# Mutating a minibinder against a HEAT repeat protein

The target is a HEAT repeat domain-containing protein from the Cyanobacteriota/Melainabacteria group, possibly a single domain of it.

Target sequence: MSDYQSSFQSITDLIQGTAQSLKSKFDSFTFKLLVNGLKHEDYEAVVTSIEQLAKEKNPMAIPPLFFVYKAHPIVKAREKAWKAIEIIGDKAEVEKLTEGKETEDAVKALIQHYGNFKRN

The site is mostly helical and lies between target residues L22 and E56, where nonpolar side chains mix with polar and charged ones. The binder is a helical miniprotein of 69 residues that begins with no reliable placement on the target.

Starting binder: EEYSLRERVEHIERIIQKLVSGKNRPQVRRVVRRVRKIAAQGDGDEEALEKVLEAFDKFMEALERAEEQ

Computed backbone of the complex, before any changes:
Amino acid sequence: MSDYQSSFQSITDLIQGTAQSLKSKFDSFTFKLLVNGLKHEDYEAVVTSIEQLAKEKNPMAIPPLFFVYKAHPIVKAREKAWKAIEIIGDKAEVEKLTEGKETEDAVKALIQHYGNFKRN
Amino acid sequence: EEYSLRERVEHIERIIQKLVSGKNRPQVRRVVRRVRKIAAQGDGDEEALEKVLEAFDKFMEALERAEEQ
């Protein structure tokens, strides 16, 4: 009985730690998939990616969404990207970080602020 | 709310179905089928979880190659 319970607890702890790591990996995979969708030739795929990124509410999506807002050839895609940024993040902070910057410099500033940073 | 390995795989599959072009759909189906089988056999098993991660990494590489064409 005690050997079984000790083995079970060891397996449980390992599974929980691995599950948390894999859960983070799944979030990372989903993010990469959606960001890749922002580059898609098909407008509907781009919009799907924008809408899903807004639903995920991952602040790391703000830099690529801002690039779509500034650079995508289709006006409606640019409008949807800005709306997604409003849903995900603080619109005023994004405007502050990007004010007066060329698109490339603005995206770099956003990556520094929203990338892998934790709120502290 | 916390999601199981199976629920995570299902969520990713739904997103993939919306985003993948028709020419890449057979490859996506093969990868997703393999990942679902692994998840069903070993929910909570460390070896199964590692295989799921490996399958997703291979899928991401394949998707990137396909989109570059």
């Amino acid at each position: 009985m005690s050997d079984y319970q000790s083995s079970f607890q060891s397996i449980t702890d390992l599974i929980q730690g691995t599950a948390q790591s894999l859960k983070s990996k799944f979030d990372s995979f989903t993010f990469k998939l959606l960001v890749n969708g922002l580059k898609h030739e098909d407008y509907e795929a781009v919009v799907t990616s924008i809408e899903q990124l807004a639903k995920e509410k991952n602040p790391m999506a703000i830099p690529p969404l801002f690039f779509v807002y500034k650079a995508h050839p289709i006006v409606k895609a640019r409008e949807k990207a800005w709306k997604a940024i409003e849903i995900i993040g603080d619109k005023a902070e994004v405007e502050k970080l990007t004010e007066g910057k060329e698109t490339e410099d603005a995206v770099k500033a956003l990556i520094q602020h929203y990338g892998n940073f934790k709120r502290n | 709310e916390e999601y199981s390995l199976r629920e995570r795989v299902e969520h990713i599959e739904r997103i993939i179905q919306k985003l993948v072009s028709g020419k890449n759909r057979p490859q996506v189906r093969r990868v997703v089928r393999r990942v679902r089988k692994i998840a069903a056999q070993g929910d909570g098993d460390e070896e199964a979880l590692e295989k799921v991660l490996e399958a997703f990494d291979k899928f991401m590489e394949a998707l990137e190659r396909a989109e570059e064409q």

The structures and outcomes described here come from a structural model, so they are plausible predictions that no measurement has verified. Each step mutates the binder and is judged against the best design so far.

## L49F and F56T

Are L49F and F56T likely to strengthen binding? No, they are predicted to weaken it. The binder's third helix gains an aromatic ring at one position and trades a ring for a small polar group at another. Neither design has a dependable placement, so contacts cannot explain the loss. We keep the starting design.

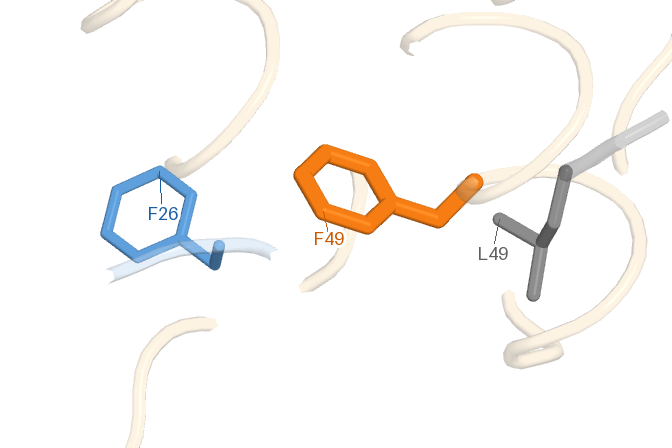
L49F near target F26, with the old binder laid onto the new pose, the old side chain gray, the new one orange and the target blue. In every panel, a dashed line is a polar contact in that particular model; the description keeps to bonds found in a majority of the models.

## L5I and M60Y

Do L5I and M60Y leave the binder holding the target better or worse? Neither; predicted binding looks about equal. Leucine becomes its isomer in the first helix, and flexible methionine becomes aromatic in the third. The binder still finds no definite position, and neither mutation is kept.

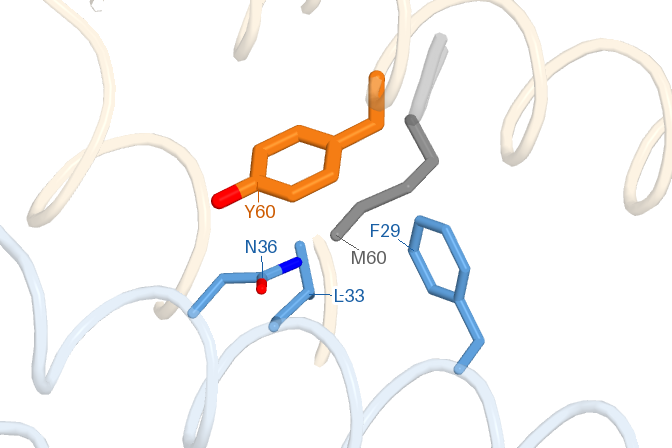
M60Y near target F29, L33 and N36, with the old binder laid onto the new pose.

## L5K and E46S

Might L5K and E46S make this a weaker binder? Yes, a weaker one in the model. A nonpolar side chain in the first helix turns positive, and the third helix loses a negative charge. With placement uncertain before and after, no particular contact can be blamed. The starting design stays.

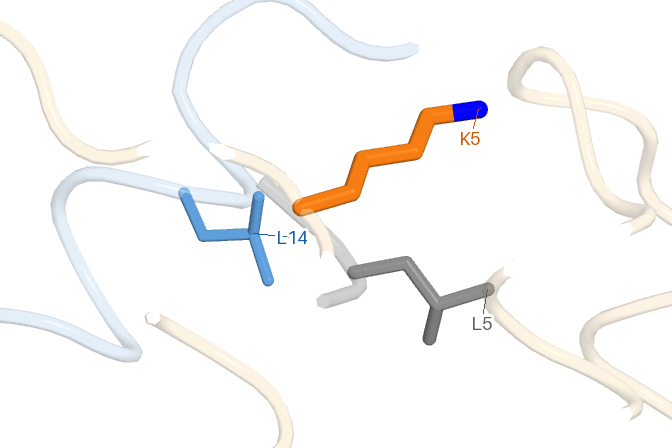
L5K near target L14, with the old binder laid onto the new pose.

## R8W and V52Y

Is the variant with R8W and V52Y going to bind worse? Yes, it is expected to. Large aromatic side chains can bury much surface if they find a matching hollow, but adding them to the first and third helices yields no settled interface. Both are dropped.

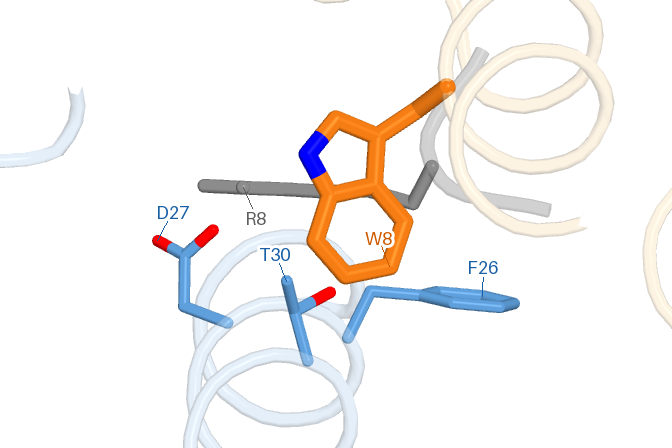
R8W near target F26, D27 and T30, with the old binder laid onto the new pose.

## I15L and G44S

How do I15L and G44S affect the favorability of binding? It goes up in the prediction, and the binder now takes a definite position. Its L15, in the first helix, lightly touches target T30, L33 and L34, while its S44, in a loop, makes no lasting contact.

Leucine generally suits a helix better than isoleucine, and serine makes a loop less flexible than glycine does. Either could help, and both are carried forward.

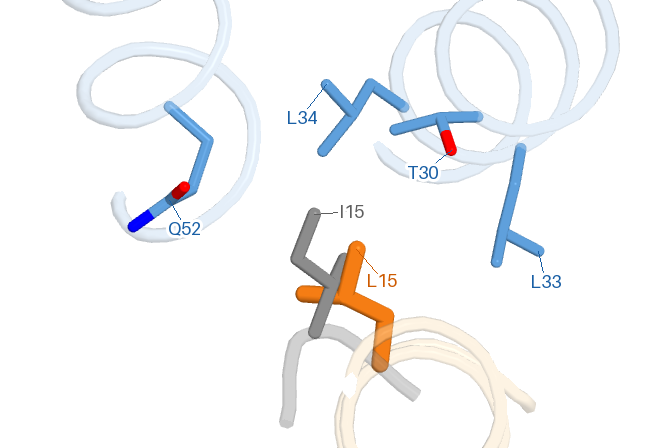
I15L beside target T30, L33, L34 and Q52.

## V9L and L15Y

Are V9L and L15Y likely to tighten binding? No, the model has them weakening it greatly. Beforehand, binder V9 rests against target F26, and binder L15 grazes target T30, L33 and L34. Afterward, the placement is no longer reliable. Both mutations enlarge side chains facing the target, so crowding is a plausible cause. Neither is kept.

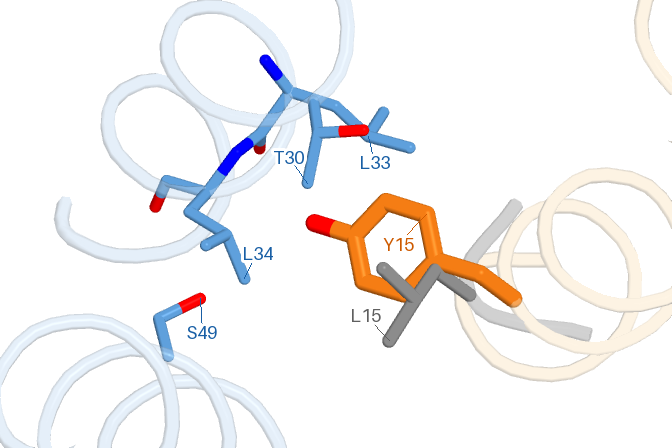
L15Y near target T30, L33, L34 and S49, with the variant laid onto the earlier pose.

## H11T and E67H

Is binding better or worse with H11T and E67H? Worse, by prediction. Binder H11 only brushes target Q52, while binder E67, late in the third helix, forms a salt bridge with target K39. The variant has no clear placement and is set aside. Losing the charge pair may matter, as may threonine's poorer fit to a helix.

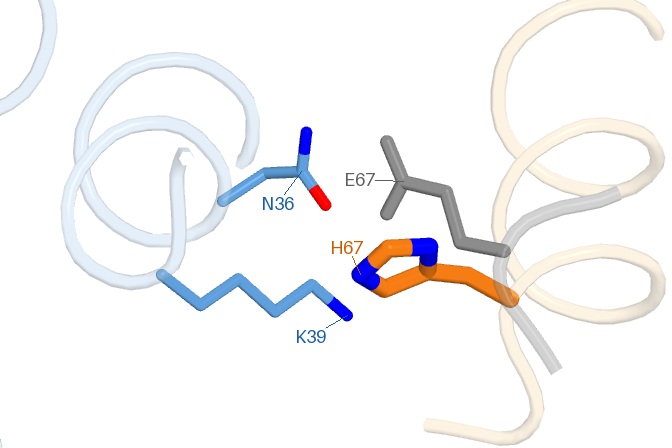
E67H near target N36 and K39, with the variant laid onto the earlier pose.

## L15I and I16M

Could L15I and I16M weaken the binder's hold? Yes, computed binding is weaker. Locally the fit looks closer: binder I15 presses on target L33 and L34, and binder M16 adds target F29 to the L33 contact that isoleucine makes.

Earlier in the same helix, however, binder V9 leaves target F26 and binder R8 leaves target K23. Gains in one part of a helix may cost contact in another. We keep binder L15 and I16.

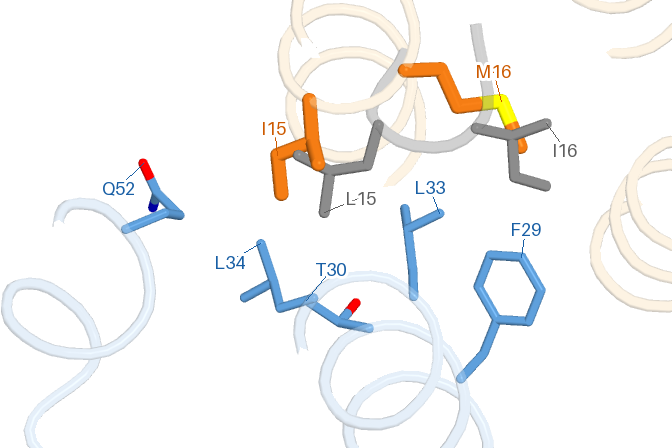
L15I and I16M beside target F29, T30, L33, L34 and Q52.

## V20A and M60L

Will the variant with V20A and M60L bind worse? No, about equally in the model. Binder loop residue 20 loses a faint touch on target L33, and binder residue 60 holds target F29 while exchanging N36 for K32. Binder L19 also moves, from target L34 and T48 to L33 and G37. These exchanges seem to balance, and the best design so far stands.

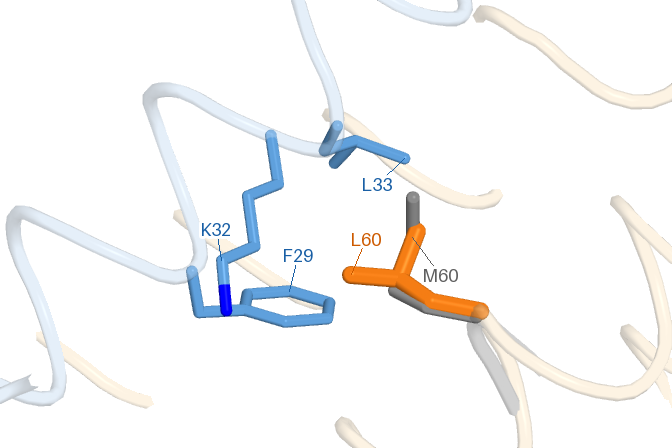
M60L near target F29, K32 and L33, with the old binder laid onto the new pose.

## V9A and H11Q

What do V9A and H11Q do to the favorability of binding? It is predicted to rise sharply. Their own partners are unchanged: binder A9 still sits against target F26, and binder Q11 still skims target Q52.

The difference appears nearby. Binder R8 leaves target K23, a repelling positive neighbor, to lie against target T30 and form a salt bridge with target E56. Binder L5 now meets that lysine instead. The smaller alanine may let the helix seat differently, though the two mutations are not tested apart. Both are carried forward.

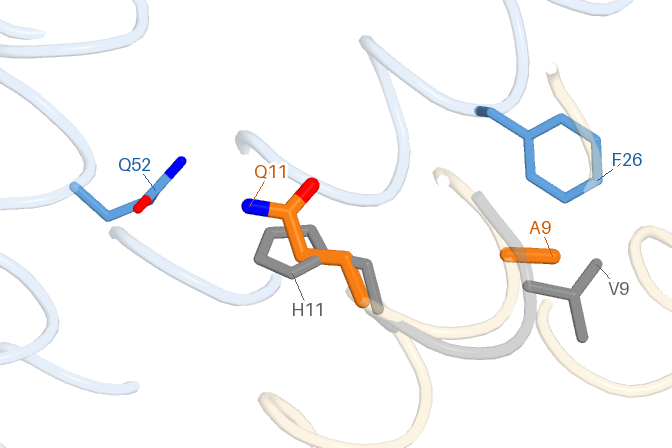
V9A and H11Q beside target F26 and Q52.

## D57E and L63V

Are D57E and L63V likely to strengthen binding? Yes, that is the prediction. The contacts do not say why: in the binder's third helix, residue 57 just reaches target F29 before and after, and residue 63 has no consistent partner. Glutamate favors helices more than aspartate does, so the benefit could be indirect. Both join the best design so far.

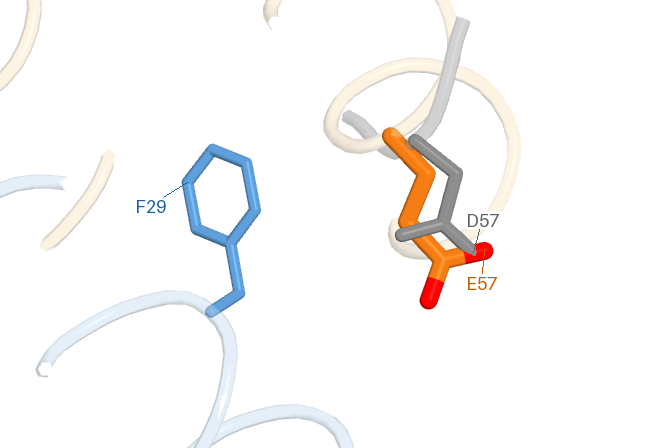
D57E beside target F29.

## G22P and R36Q

Do G22P and R36Q leave binding better or worse? Neither; modelled binding is about the same. Proline, which stiffens a backbone, gives the binder's loop a glancing contact with target H40. Binder residue 36, in the second helix, has no regular target contact in either form. Both may be too peripheral to matter, and neither is kept.

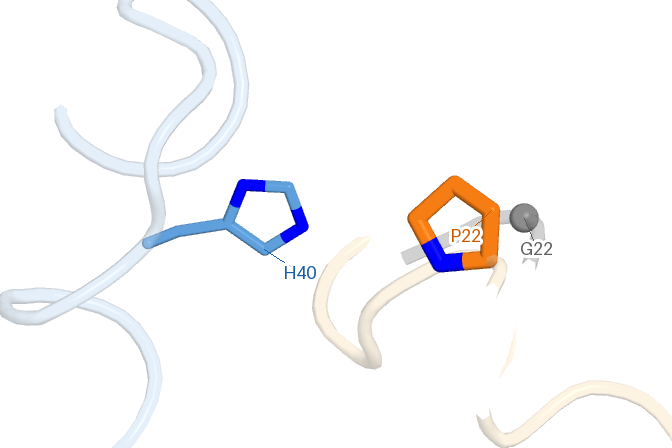
G22P beside target H40.

## R8K and S21T

Might R8K and S21T give us a weaker binder? Yes, the model expects so. Binder R8 forms salt bridges with target D27 and E56 and lies against T30; lysine keeps only the D27 bridge. In the binder's loop, T21 turns a faint contact with target H40 into a hydrogen bond, apparently too little to compensate. Arginine's broad charged tip may span the acids better than lysine's compact one. The pair is discarded.

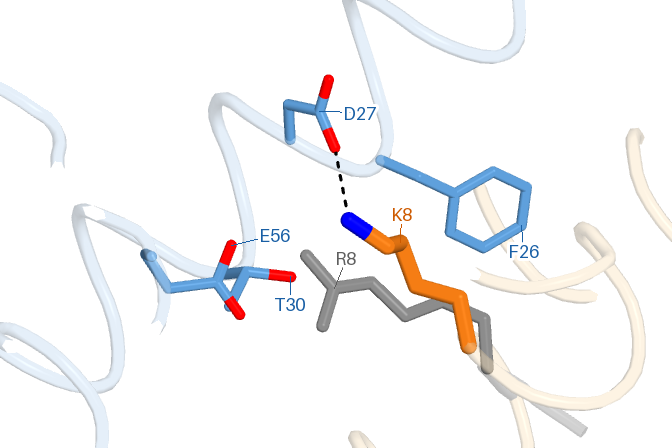
R8K beside target F26, D27, T30 and E56.

## R8K and V28A

Is the variant with R8K and V28A going to bind worse? Yes, far worse by prediction. Here binder K8 does bridge target D27 and E56, but rests on F26 in place of T30, so a missing salt bridge cannot be the whole story. Binder residue 28 makes no stable target contact either way, though shrinking it might loosen the binder's fold. Neither mutation is retained.

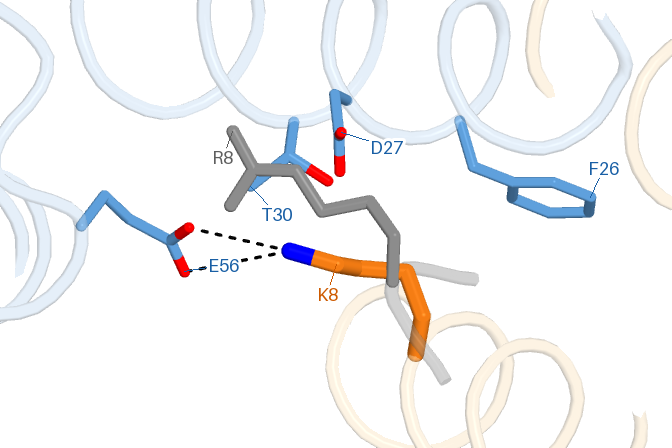
R8K among target F26, D27, T30 and E56.

## R8K and R36Q

How does the favorability of binding respond to R8K and R36Q? It goes down in the model. Binder K8 keeps target D27 and meets F26, but loses E56 and T30. A salt bridge gained between binder E67 and target K39 does not rescue it. Since R36Q appears harmless alongside G22P, the lysine is the likelier cause. Both are dropped.

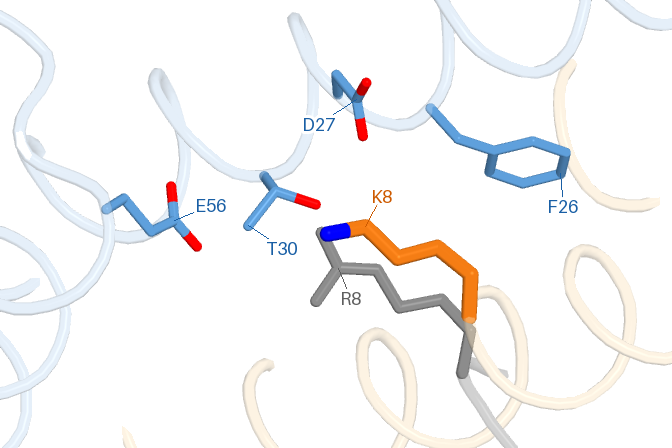
R8K with target F26, D27, T30 and E56.

## K18Q and F56M

Are K18Q and F56M likely to improve binding? No, a large weakening is predicted. Binder F56 lies against the rings of target F26 and F29, whereas methionine reaches only F29. Binder residue 18 loses its charge and a light touch on target H40. Breaking up the aromatic cluster is a reasonable explanation, although K18Q may contribute. We keep neither.

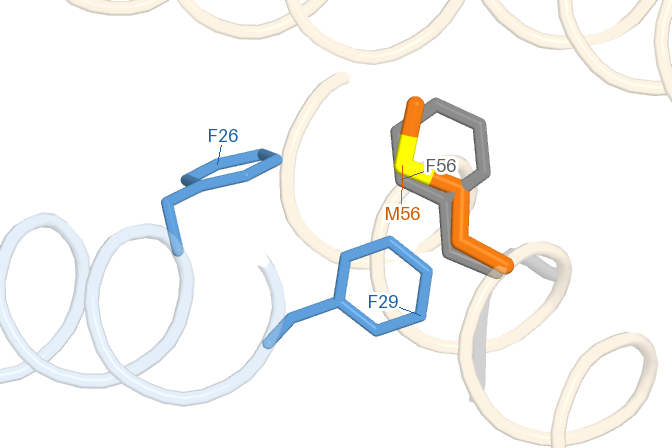
F56M beside target F26 and F29.

## L5H and E46R

Does the binder hold better or worse with L5H and E46R? Much worse, as computed. Binder L5 nestles against target L22 and K23, and binder E46 grazes that same leucine; the variant has no trustworthy placement. Histidine is a more polar partner for this patch, and arginine adds positive charge near a lysine-rich stretch of the target. Either could hurt, and both are rejected.

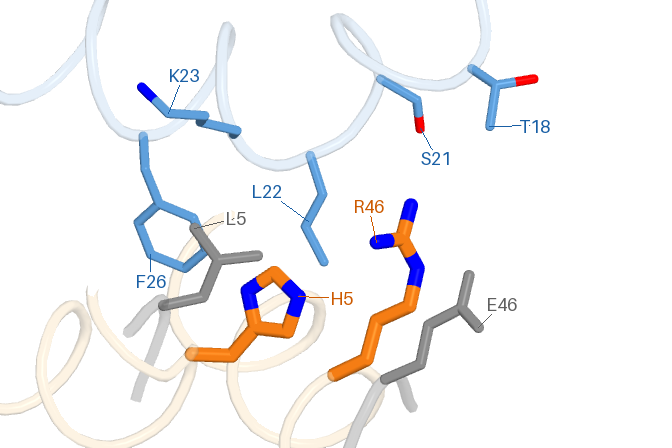
L5H and E46R near target T18, S21, L22, K23 and F26, with the variant laid onto the earlier pose.

## R8K and F59Y

Would R8K and F59Y make this a weaker binder? Yes, much weaker in the prediction. Binder K8 again keeps target D27 and meets F26 while giving up E56 and T30. Binder residue 59 has no persistent target contact with either ring, so the contacts leave the size of the drop unexplained. The best design so far is unchanged.

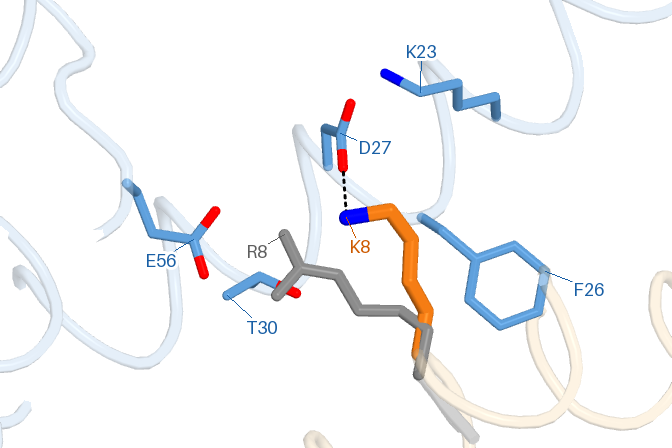
R8K beside target K23, F26, D27, T30 and E56.

## L5N and R8F

Will the variant with L5N and R8F bind worse? Yes, it is expected to bind far worse, and its position becomes uncertain. Asparagine offers less nonpolar surface than leucine to target L22 and K23, and phenylalanine cannot form arginine's salt bridges with target D27 and E56. Their shares of the loss cannot be separated, and neither is kept.

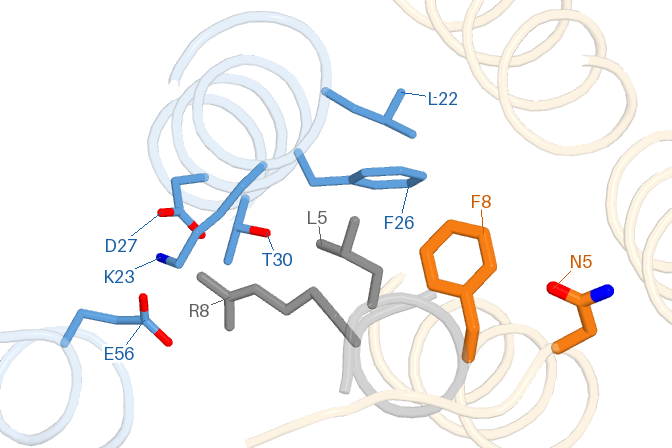
L5N and R8F near target L22, K23, F26, D27, T30 and E56, with the variant laid onto the earlier pose.

## The design with V9A, H11Q, I15L, G44S, D57E and L63V

The best design overall carries these six mutations. It is predicted to bind far better than the start, with a confidently modelled interface.

Final binder: EEYSLRERAEQIERLIQKLVSGKNRPQVRRVVRRVRKIAAQGDSDEEALEKVLEAFEKFMEAVERAEEQ

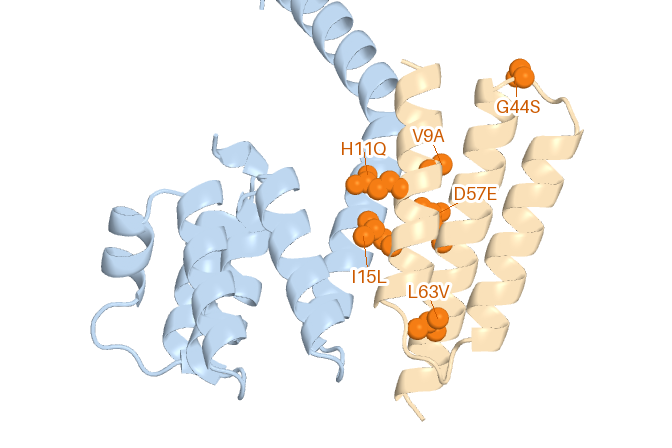
The whole final complex, with the target pale blue, the binder pale orange and side chains that differ from the start as orange spheres.

## What does this target want from a binder?

The predictions favor a nonpolar face, built from the binder's first and third helices, covering target F26, F29 and L33. Binder I12 and F56 each meet target F26 and F29, binder I16 and M60 cover target F29 and L33, and binder A9, L49 and L53 gather around target F26. At one end, binder L5 and E50 meet target L22. At the other, binder L15 and L19 meet target L34, with the latter extending to target A45 and T48.

On the binder, they favor arginine at position 8, bridging target D27 and E56 while lying against T30. Charge alone seems insufficient, since every variant with lysine there fares worse. More tentatively, because the mutations come in pairs, they favor an aliphatic side chain at 5, a small one at 9, leucine at 15 and phenylalanine at 56.

The changes to avoid, on these predictions, are polar residues at binder position 5, replacing the arginine at 8, enlarging 9 and 15 together, and removing the ring at 56.